# Mutating an antibody Fv against an EF-hand protein

The target is an EF-hand domain-containing protein from Pentapetalae.

Target sequence: MFQRFDRDRNGSIDSSELGQALNSLGFCVSRVIVNLLISKFNKSGGRCSLQYDSFIECCLTVRGLTETFNAKAQGGKATFGCEEFLMNVLPFIIA

Starting Fv, numbered sequentially along each chain: VH: EVQLQQSGPELVKPGASVKVSCKASGYTSSRYLMYWVKQNHGESLEWIAYIISRSDEPFYNQKFQGKATVTLDKSSSTAFMHLNSLTSEDSAVYYCARGGMTLEFWGQGTLVTVSA VL: QAVVTQESALTTSPGETVTLTCRSSTGAVTTLNYANWVQEKPDHLFSGLIGVTDERFPGVPARFSGSLTGDKAVLTITGAQTEDEAIYFCALFYMLLWVFGGGTKLTVL

Predicted structure:
Amino acid sequence: MFQRFDRDRNGSIDSSELGQALNSLGFCVSRVIVNLLISKFNKSGGRCSLQYDSFIECCLTVRGLTETFNAKAQGGKATFGCEEFLMNVLPFIIA
Amino acid sequence: EVQLQQSGPELVKPGASVKVSCKASGYTSSRYLMYWVKQNHGESLEWIAYIISRSDEPFYNQKFQGKATVTLDKSSSTAFMHLNSLTSEDSAVYYCARGGMTLEFWGQGTLVTVSA
Amino acid sequence: QAVVTQESALTTSPGETVTLTCRSSTGAVTTLNYANWVQEKPDHLFSGLIGVTDERFPGVPARFSGSLTGDKAVLTITGAQTEDEAIYFCALFYMLLWVFGGGTKLTVL
């Protein structure tokens, strides 16, 4: 009988906890956005939660996109040309 | 249970580079964070970086950005930390640690001494 | 800039209960800080005791427990033993970073 060679020490993060974590990092995102993030980063399938590594990757992606937006933003809005927009966001989507 | 074995002590001159290794054995996992920690002569600890095993995505303490580079070789179950452009302030004991959002398993430490 | 603060030293006796604290300069410690407690014994021998605030790792004696109390992470050693003489570090996850406290030197006389 083979034992598992792997031990995860963290529990999963649900949508409420992800929302709280993103807010504490300074990202004010709606519940709709939180649920989309969970759907995108849930590598285990079928669950409404993220394991710790997907959680960190999610936070890094949100930070990268937010920093890209804030670099061009005035008054909470930014203007992009179409190709400019794609070049700024695709690195966080394709990875 | 995971055991972490680090490479031996390094005595190097200013401006040199070192590569510290950290080999995992025993119970192994495809899913973990590998941490790197510096212990200074005052015995304080500073977190250097972690690297996510699934994505090979590193994240660095800004203080060590450009100084340290962390990588994984999953085929050998070995993590690496490369320190460049060494100065006397880089003389310390360096540890790897491993877990999830946890610092459960620790290597024995690698003494790096930078001396003219 | 979070600063994590621990008592620099504490002294206890075998059989006594001792409490070590871990405070953050940014506010109350919560479960989203994933508090970890790490023991350093002589000759730089490090091992994890507790992670995720209160989860004791396998093989760690039951006398060690973690909690959140009064805006702080807390390590409690119930019935301290002479082999518990060590330096205890807490680490908090904050803003995608890990920040270590300065460590508490525990003496058991």
């Amino acid at each position: 009988m083979f034992q598992r060679f792997d031990r995860d020490r963290n529990g999963s993060i649900d949508s409420s906890e992800l929302g709280q974590a993103l807010n504490s990092l300074g990202f004010c995102v709606s519940r709709v956005i939180v649920n989309l993030l969970i759907s995108k980063f849930n590598k285990s399938g079928g669950r409404c939660s993220l394991q710790y590594d997907s959680f960190i990757e999610c936070c890094l992606t949100v930070r990268g996109l937010t920093e890209t937006f804030n670099a061009k933003a005035q008054g909470g809005k930014a203007t992009f040309g179409c190709e400019e927009f794609l070049m700024n966001v695709l690195p966080f989507i394709i990875a | 249970e995971v055991q972490l074995q680090q490479s031996g002590p390094e005595l190097v001159k200013p401006g040199a580079s070192v590569k510290v290794s950290c080999k995992a054995s025993g119970y192994t996992s495809s899913r973990y964070l590998m941490y790197w920690v510096k212990q200074n002569h005052g015995e304080s600890l500073e977190w250097i970086a972690y690297i996510i095993s699934r994505s090979d995505e590193p994240f660095y303490n800004q203080k060590f950005q450009g100084k340290a580079t962390v990588t994984l070789d999953k085929s050998s179950s070995t993590a690496f930390m490369h320190l460049n452009s060494l100065t006397s302030e880089d003389s310390a004991v360096y540890y790897c640690a491993r877990g999830g959002m946890t610092l459960e398993f620790w290597g024995q430490g690698t003494l790096v001494t930078v001396s003219a | 800039q979070a600063v994590v603060t621990q008592e620099s030293a504490l002294t206890t006796s075998p059989g006594e209960t001792v409490t070590l604290t871990c405070r953050s300069s940014t506010g109350a410690v919560t479960t989203l800080n994933y508090a970890n407690w790490v023991q350093e014994k002589p000759d730089h021998l490090f091992s994890g005791l507790i992670g995720v605030t209160d989860e004791r790792f396998p093989g760690v004696p039951a006398r060690f427990s973690g909690s959140l109390t009064g805006d702080k992470a807390v390590l409690t050693i119930t019935g301290a033993q002479t082999e518990d003489e060590a330096i205890y570090f807490c680490a908090l996850f904050y803003m995608l970073l890990w920040v270590f406290g300065g460590g508490t030197k525990l003496t058991v006389l």

All structures and binding effects here are computed, not measured, and may be mistaken.

## Step 1

Does mutating VH Leu33 to Gly and VH Arg54 to Ala favour or disfavour binding?

Prediction: It strongly disfavours binding, and no reliable complex emerges. In the starting design, Leu33 rests against target Tyr52 and Ile56, while Arg54 forms a salt bridge with target Asp53 despite lying near the target's positive Lys43. Shortening both probably sacrifices hydrophobic packing and charge pairing together. The start remains the working design.

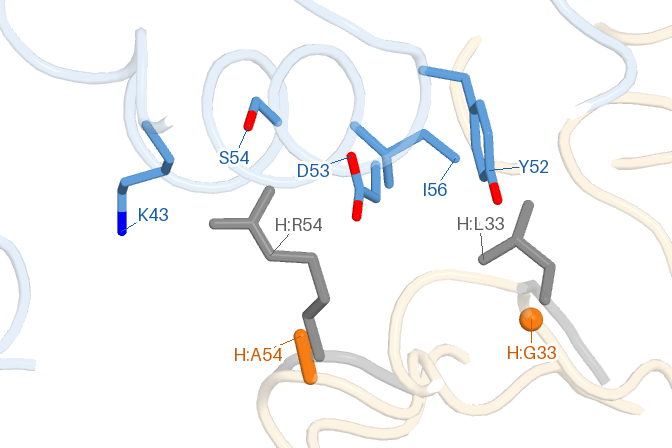
VH Leu33 to Gly and Arg54 to Ala, with old side chains gray, new ones orange, and target residues including Tyr52, Asp53 and Ile56 blue. Each close-up shows one of several predicted models, with close polar atoms joined by dashes; some don't hold up in repeat predictions, and the text doesn't count them.

## Step 2

Does affinity improve with VH Glu57 to Ile, Gly100 to Lys and Met101 to Leu, plus VL Leu32 to Gly?

Prediction: No, affinity is about steady, and the mutations are not kept. Lys100 gains packing against target Tyr52, Leu101 retains methionine's partners, and Ile57 meets target Glu57 without charge repulsion. However, Gly32 gives up target Gln20 and Ala21, and the binder shifts, losing its contacts with target Arg9 and the hydrogen bond from VH Ser55 to target Glu57. Gains and losses may cancel.

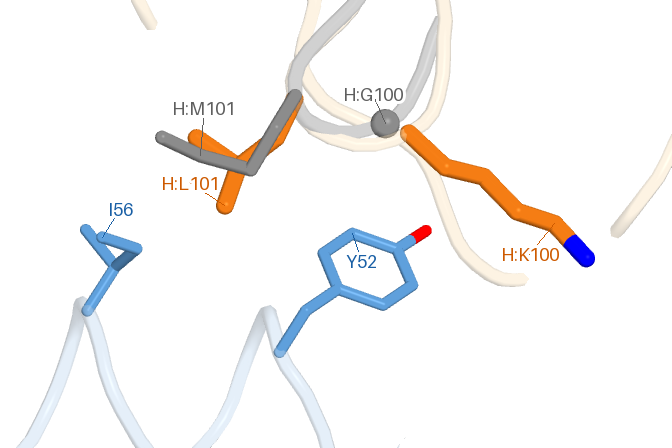
VH Gly100 to Lys and Met101 to Leu beside target Tyr52 and Ile56.

## Step 3

What is the binding outcome of VH Leu33 to Tyr, VH Ile52 to Thr and VL Val52 to Tyr?

Prediction: Severely impaired binding, with the binder's placement uncertain. Leu33 and Ile52 both cover target Ile56 in the working design, while Val52 has no stable contact. Threonine offers less hydrophobic surface, and either tyrosine could crowd the interface.

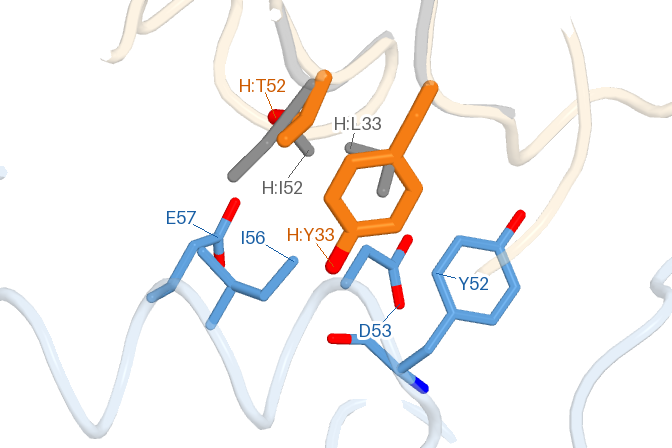
VH Leu33 to Tyr and Ile52 to Thr near target Tyr52, Ile56 and Glu57.

## Step 4

Does pairing VH Arg31 to Asp with VH Gly100 to Met help, hurt or do neither?

Prediction: It hurts greatly, leaving no trustworthy pose. Arg31 hydrogen-bonds to target Gln51 and pairs with target Asp53, which an aspartate would probably repel. Methionine adds bulk where glycine only grazes target Arg9 and Tyr52, but its share of the loss is unknown.

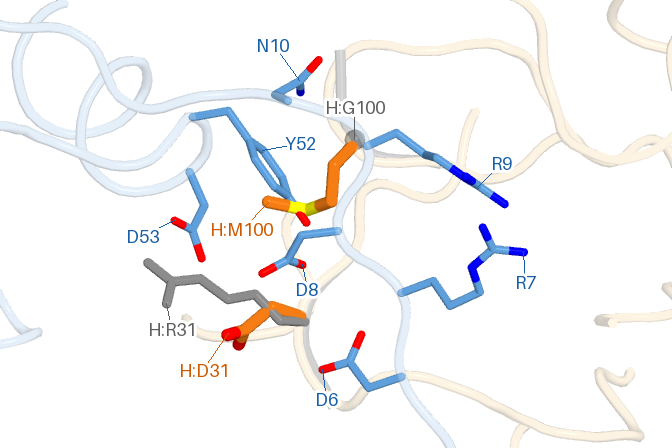
VH Arg31 to Asp and Gly100 to Met with target Arg9, Tyr52 and Asp53.

## Step 5

Is binding up, down or flat after VH Thr28 to Ser, Arg31 to Tyr and Tyr32 to Ser?

Prediction: Far down, and the new contacts cannot be assigned. A neutral tyrosine cannot reproduce Arg31's salt bridge to target Asp53. Tyr32 makes a backbone hydrogen bond with target Tyr52, and removing its ring might unsettle the loop. Thr28 has no lasting contact to lose.

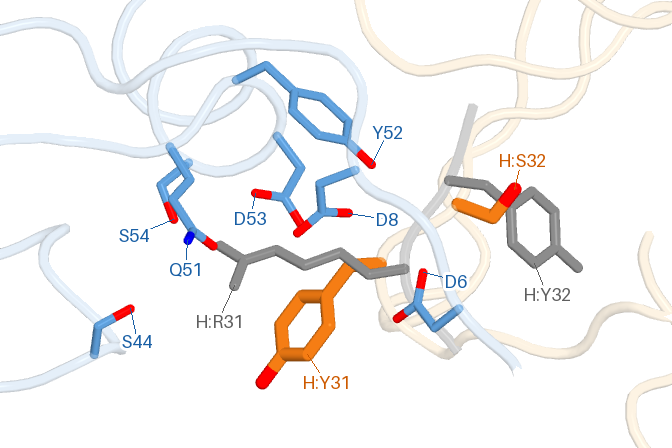
VH Arg31 to Tyr and Tyr32 to Ser facing target Gln51, Tyr52 and Asp53.

## Step 6

What happens when the binder carries VH Ser29 to Leu and Ser55 to Met?

Prediction: Binding probably deteriorates sharply, with no convincing bound arrangement. Ser29 hydrogen-bonds to target Asp6, and Ser55 to target Glu57. Small hydroxyl groups suit these acidic partners, whereas larger hydrophobic side chains may cover the charges without satisfying them.

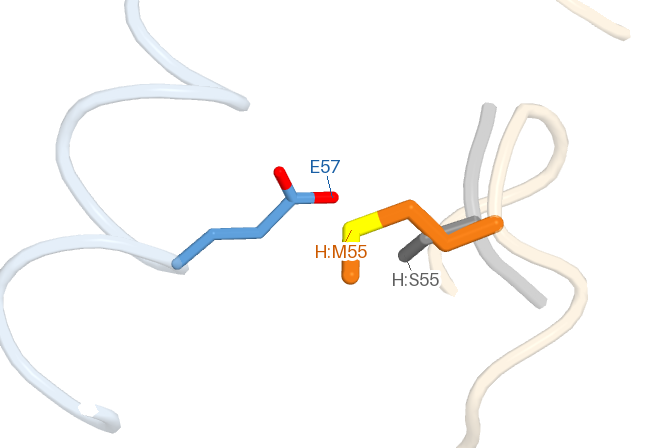
VH Ser55 to Met beside target Glu57.

## Step 7

Do VH Gly100 to Leu and Met101 to Gln favour or disfavour binding?

Prediction: Together they heavily disfavour it, and the binder cannot be placed reliably. Met101 lies against target Tyr52 and Ile56, a hydrophobic patch that may suit glutamine's amide poorly. Leucine also restricts the loop more than glycine does, and this pair cannot separate the two effects.

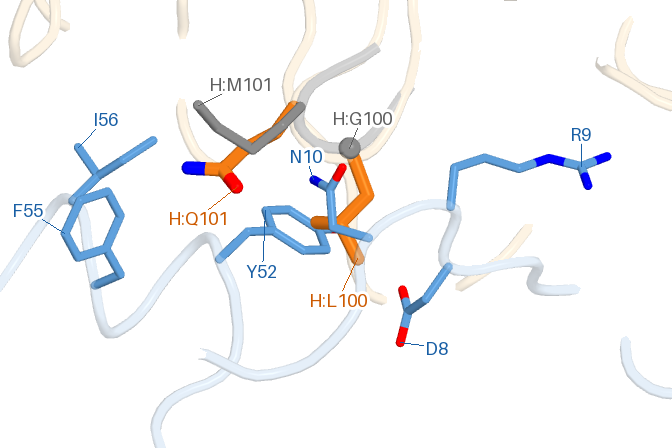
VH Gly100 to Leu and Met101 to Gln near target Tyr52, Phe55 and Ile56.

## Step 8

Does affinity improve with VH Glu57 to Gln, Gly100 to Leu and Met101 to Pro, plus VL Tyr34 to Phe?

Prediction: Yes, affinity improves, and all four enter the working design. Tyr34 only skims target Ile13 and Phe55, but Phe34, lacking the hydroxyl, packs against both and against target Tyr52. Leu100 meets target Tyr52 and Asp53, and Pro101 keeps the Tyr52 contact. Gln57 stays on target Leu60 while removing a negative charge near target Glu57.

These gains apparently outweigh losses that include the salt bridge from VH Glu104 to target Arg9. Leu100 also appears in step 7, so its presence alone does not decide either outcome.

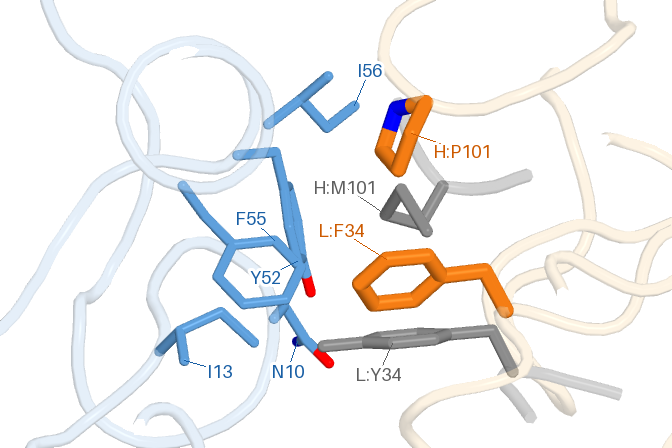
VL Tyr34 to Phe and VH Met101 to Pro with target Ile13, Tyr52 and Phe55.

## Step 9

How does binding fare with VH Ser55 to Phe and Phe59 to Ile, plus VL Leu32 to Gln and Val52 to Ile?

Prediction: Binding is greatly impaired, and no dependable structure results. Phenylalanine cannot supply Ser55's hydrogen bond to target Glu57, a possible cause shared with step 6. The mutations may also disturb Phe59's packing on target Leu60 and Arg63, and Leu32's on target Glu17 and Ala21. Val52 has only a marginal contact at stake.

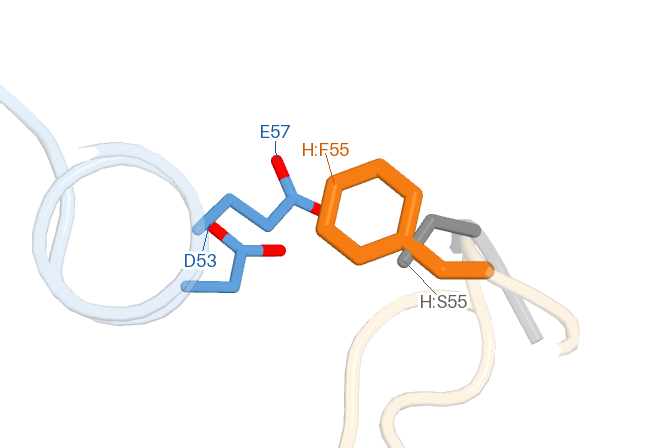
VH Ser55 to Phe near target Asp53 and Glu57.

## Step 10

How do VH Arg31 to Lys, VL Thr31 to Ile and VL Leu96 to Tyr rate: helpful, harmful or neutral?

Prediction: Harmful. Lysine keeps the hydrogen bond to target Gln51 but loses the Asp53 salt bridge, suggesting that arginine's shape matters as well as its charge. Tyr96 retains target Leu25, Leu60 and Arg63 but loses Cys59, and Ile31 finds no stable partner. Elsewhere, VL Met95 gains packing but loses a backbone hydrogen bond with target Arg63.

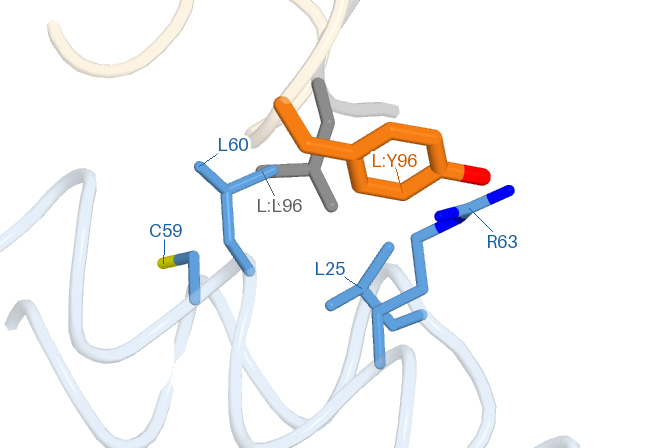
VL Leu96 to Tyr among target Leu25, Cys59, Leu60 and Arg63.

## Step 11

Up, down or flat: where does binding go after VH Arg54 to Tyr and Leu100 to Ala?

Prediction: Steeply down, with the pose in doubt. In the working design, Arg54 bridges target Asp53 and Glu57 and hydrogen-bonds to target Ser54. Tyrosine lacks the charge for that network, while alanine probably falls short of Leu100's contacts with target Tyr52 and Asp53.

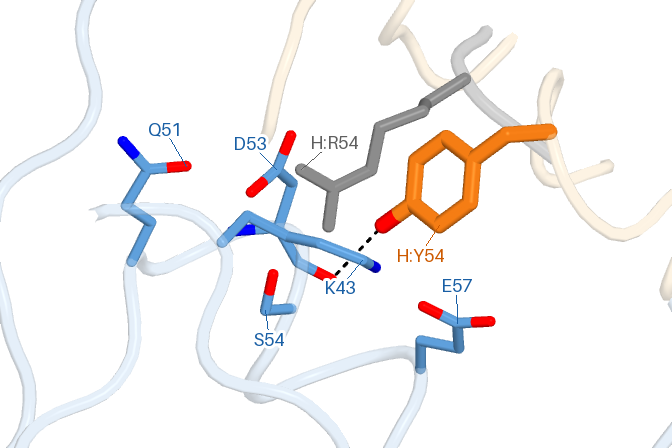
VH Arg54 to Tyr with target Asp53, Ser54 and Glu57.

## Step 12

What happens to binding with VL Leu32 to Phe and Val52 to Tyr?

Prediction: It probably deteriorates a great deal, and no credible complex forms. Leu32 fits against target Glu17 and Ala21, and Val52 brushes target Tyr52. Aromatic rings may be too bulky here, although neither is tested alone.

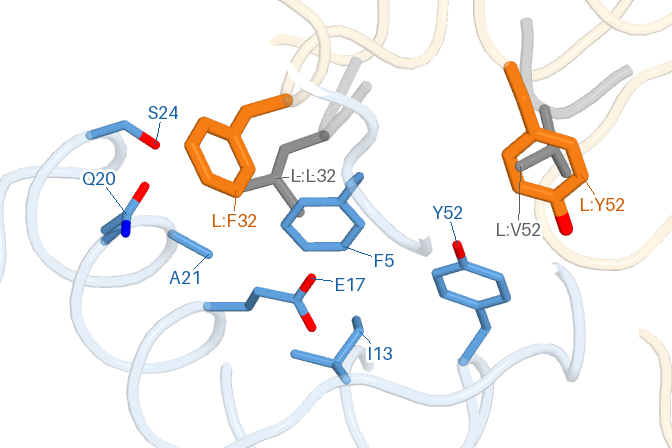
VL Leu32 to Phe and Val52 to Tyr near target Glu17, Ala21 and Tyr52.

## Step 13

Is binding favoured or disfavoured by VH Arg31 to Gln, VH Pro101 to Ile and VL Glu55 to Tyr?

Prediction: It is strongly disfavoured, and the interface is unresolved. Glutamine can hydrogen-bond but cannot replace the salt bridge to target Asp53. Losing proline may also loosen the loop lying against target Tyr52. Glu55 has no persistent target contact beforehand.

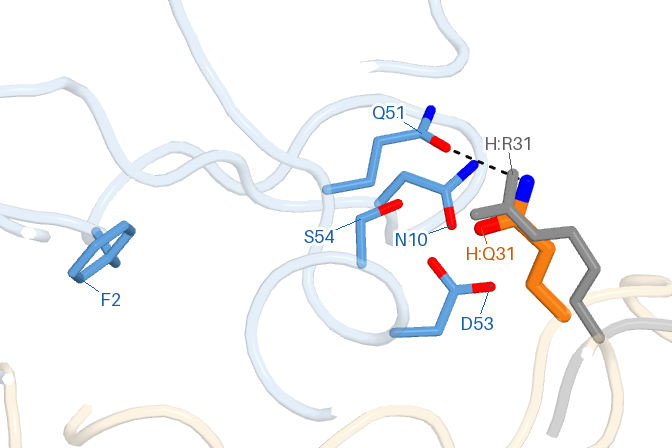
VH Arg31 to Gln beside target Gln51 and Asp53.

## Step 14

Do VH Leu33 to Phe and Ile52 to Pro improve affinity?

Prediction: No, affinity drops. Phe33 reaches target Asp53, Ile56 and Glu57, where leucine only grazes Ile56, but Pro52 loses its own contact with Ile56. The binder shifts, breaking the bonds from VH Arg31 to target Gln51 and from VH Arg54 to target Asp53. The added packing seems not to repay those losses.

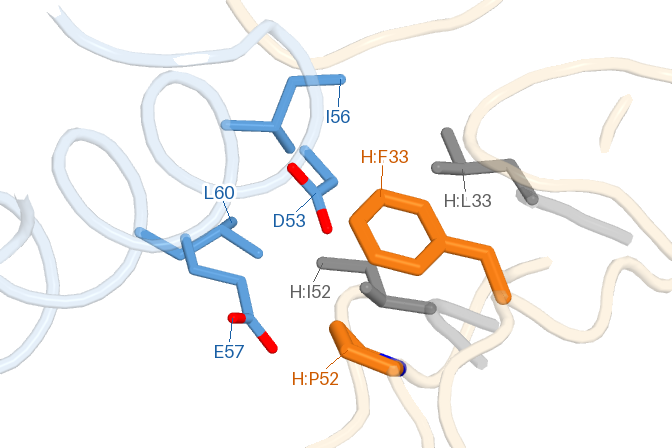
VH Leu33 to Phe and Ile52 to Pro with target Asp53, Ile56 and Glu57.

## Step 15

What binding outcome follows VH Ile52 to Val and Leu100 to Tyr?

Prediction: Badly impaired binding, without a well-defined pose. Valine trims a side chain that touches target Ile56 and Glu57, while tyrosine enlarges one fitted against target Tyr52 and Asp53. A gap at the first site or crowding at the second could be responsible.

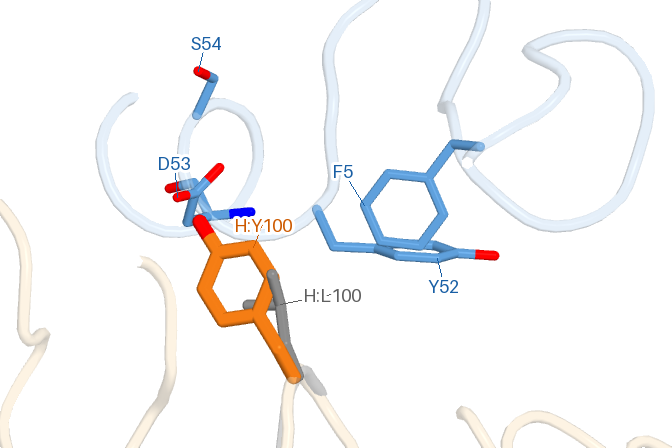
VH Leu100 to Tyr beside target Tyr52 and Asp53.

## Step 16

Do VH Phe59 to Val and VL Phe57 to His help, hurt or do neither?

Prediction: They help, and both join the working design. Val59 keeps target Leu60 but lets go of Arg63, and VL position 57 has no steady contact before or after. VL Val52 settles against target Tyr52, while VL Met95 loses its backbone hydrogen bond with target Arg63. These mixed changes do not clearly explain the gain.

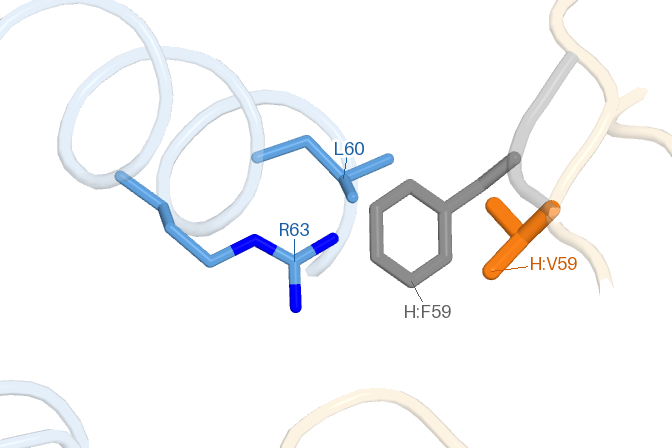
VH Phe59 to Val near target Leu60 and Arg63.

## Step 17

Is binding up, down or flat with VH Asp56 to Gly, VH Pro58 to Thr and VL Leu97 to Gly?

Prediction: Up, and all three are carried forward. None of these positions steadily touches the target in either design, but neighbouring VH Ser55 gains packing against target Glu57. The effect may be indirect, through a more adaptable loop or less negative charge near an acidic surface.

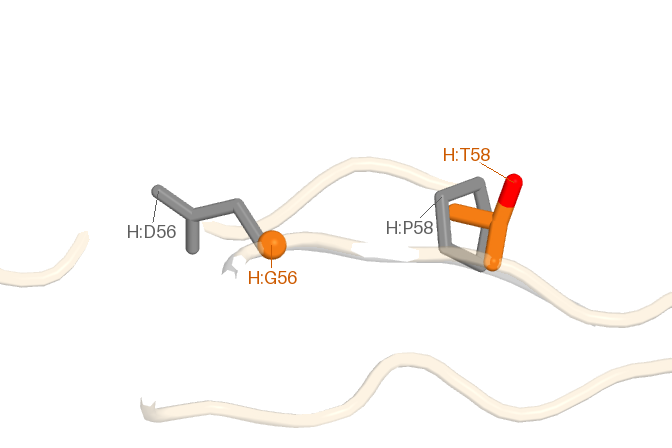
VH Asp56 to Gly and Pro58 to Thr, with no target residue close enough to show.

## Step 18

What happens when the binder carries VH Tyr50 to His, VH Phe105 to Leu and VL Arg56 to Ile?

Prediction: Binding probably deteriorates severely. Tyr50 presses against target Ile56, which the smaller, more polar histidine scarcely reaches. The other two positions make no stable target contact before or after, though they might support the binder's loops.

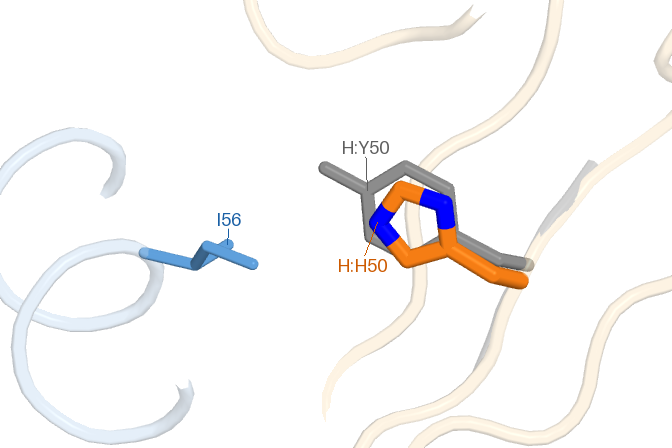
VH Tyr50 to His beside target Ile56.

## Which design comes out best?

The working design from step 17 is predicted to bind far better than the start, with moderate confidence in its modelled interface. It combines the mutations of steps 8, 16 and 17.

Final sequence: VH: EVQLQQSGPELVKPGASVKVSCKASGYTSSRYLMYWVKQNHGESLEWIAYIISRSGQTVYNQKFQGKATVTLDKSSSTAFMHLNSLTSEDSAVYYCARGLPTLEFWGQGTLVTVSA VL: QAVVTQESALTTSPGETVTLTCRSSTGAVTTLNFANWVQEKPDHLFSGLIGVTDERHPGVPARFSGSLTGDKAVLTITGAQTEDEAIYFCALFYMLGWVFGGGTKLTVL

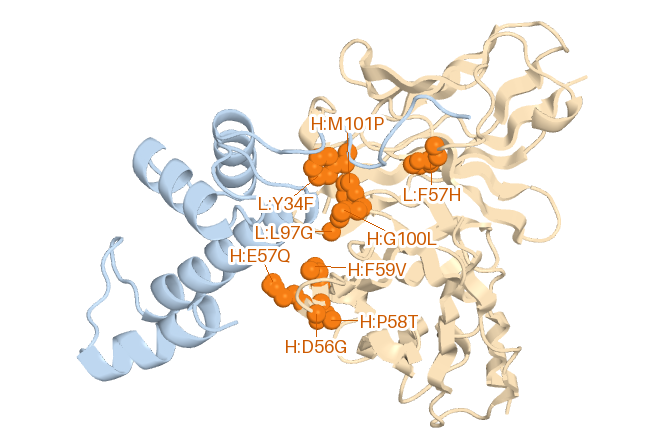
The whole final complex, with the target pale blue, the binder pale orange and side chains that differ from the start as orange spheres.

## What does this target want from a binder?

Every step changes several residues, so individual preferences are inferences. The predictions favour well-fitted hydrophobic cover for target Tyr52, supplied by VH Leu100 and Pro101 with VL Phe34 and Val52. Target Ile56 takes VH Tyr50, VH Ile52 and VL Phe93. Further packing comes from VL Leu32 on target Ala21, VL Met95 and Leu96 on target Leu25, and VH Val59 on target Leu60.

Around the target's acidic Asp53 and Glu57, the predictions favour arginines at VH 31 and 54, a small hydrogen-bond donor at VH 55, and uncharged residues at VH 56 and 57. They argue against replacing either arginine, putting a large hydrophobic group at VH 55, shrinking VH 50 or 52, or adding aromatic bulk at VH 33, VH 100 or VL 32, 52 and 96.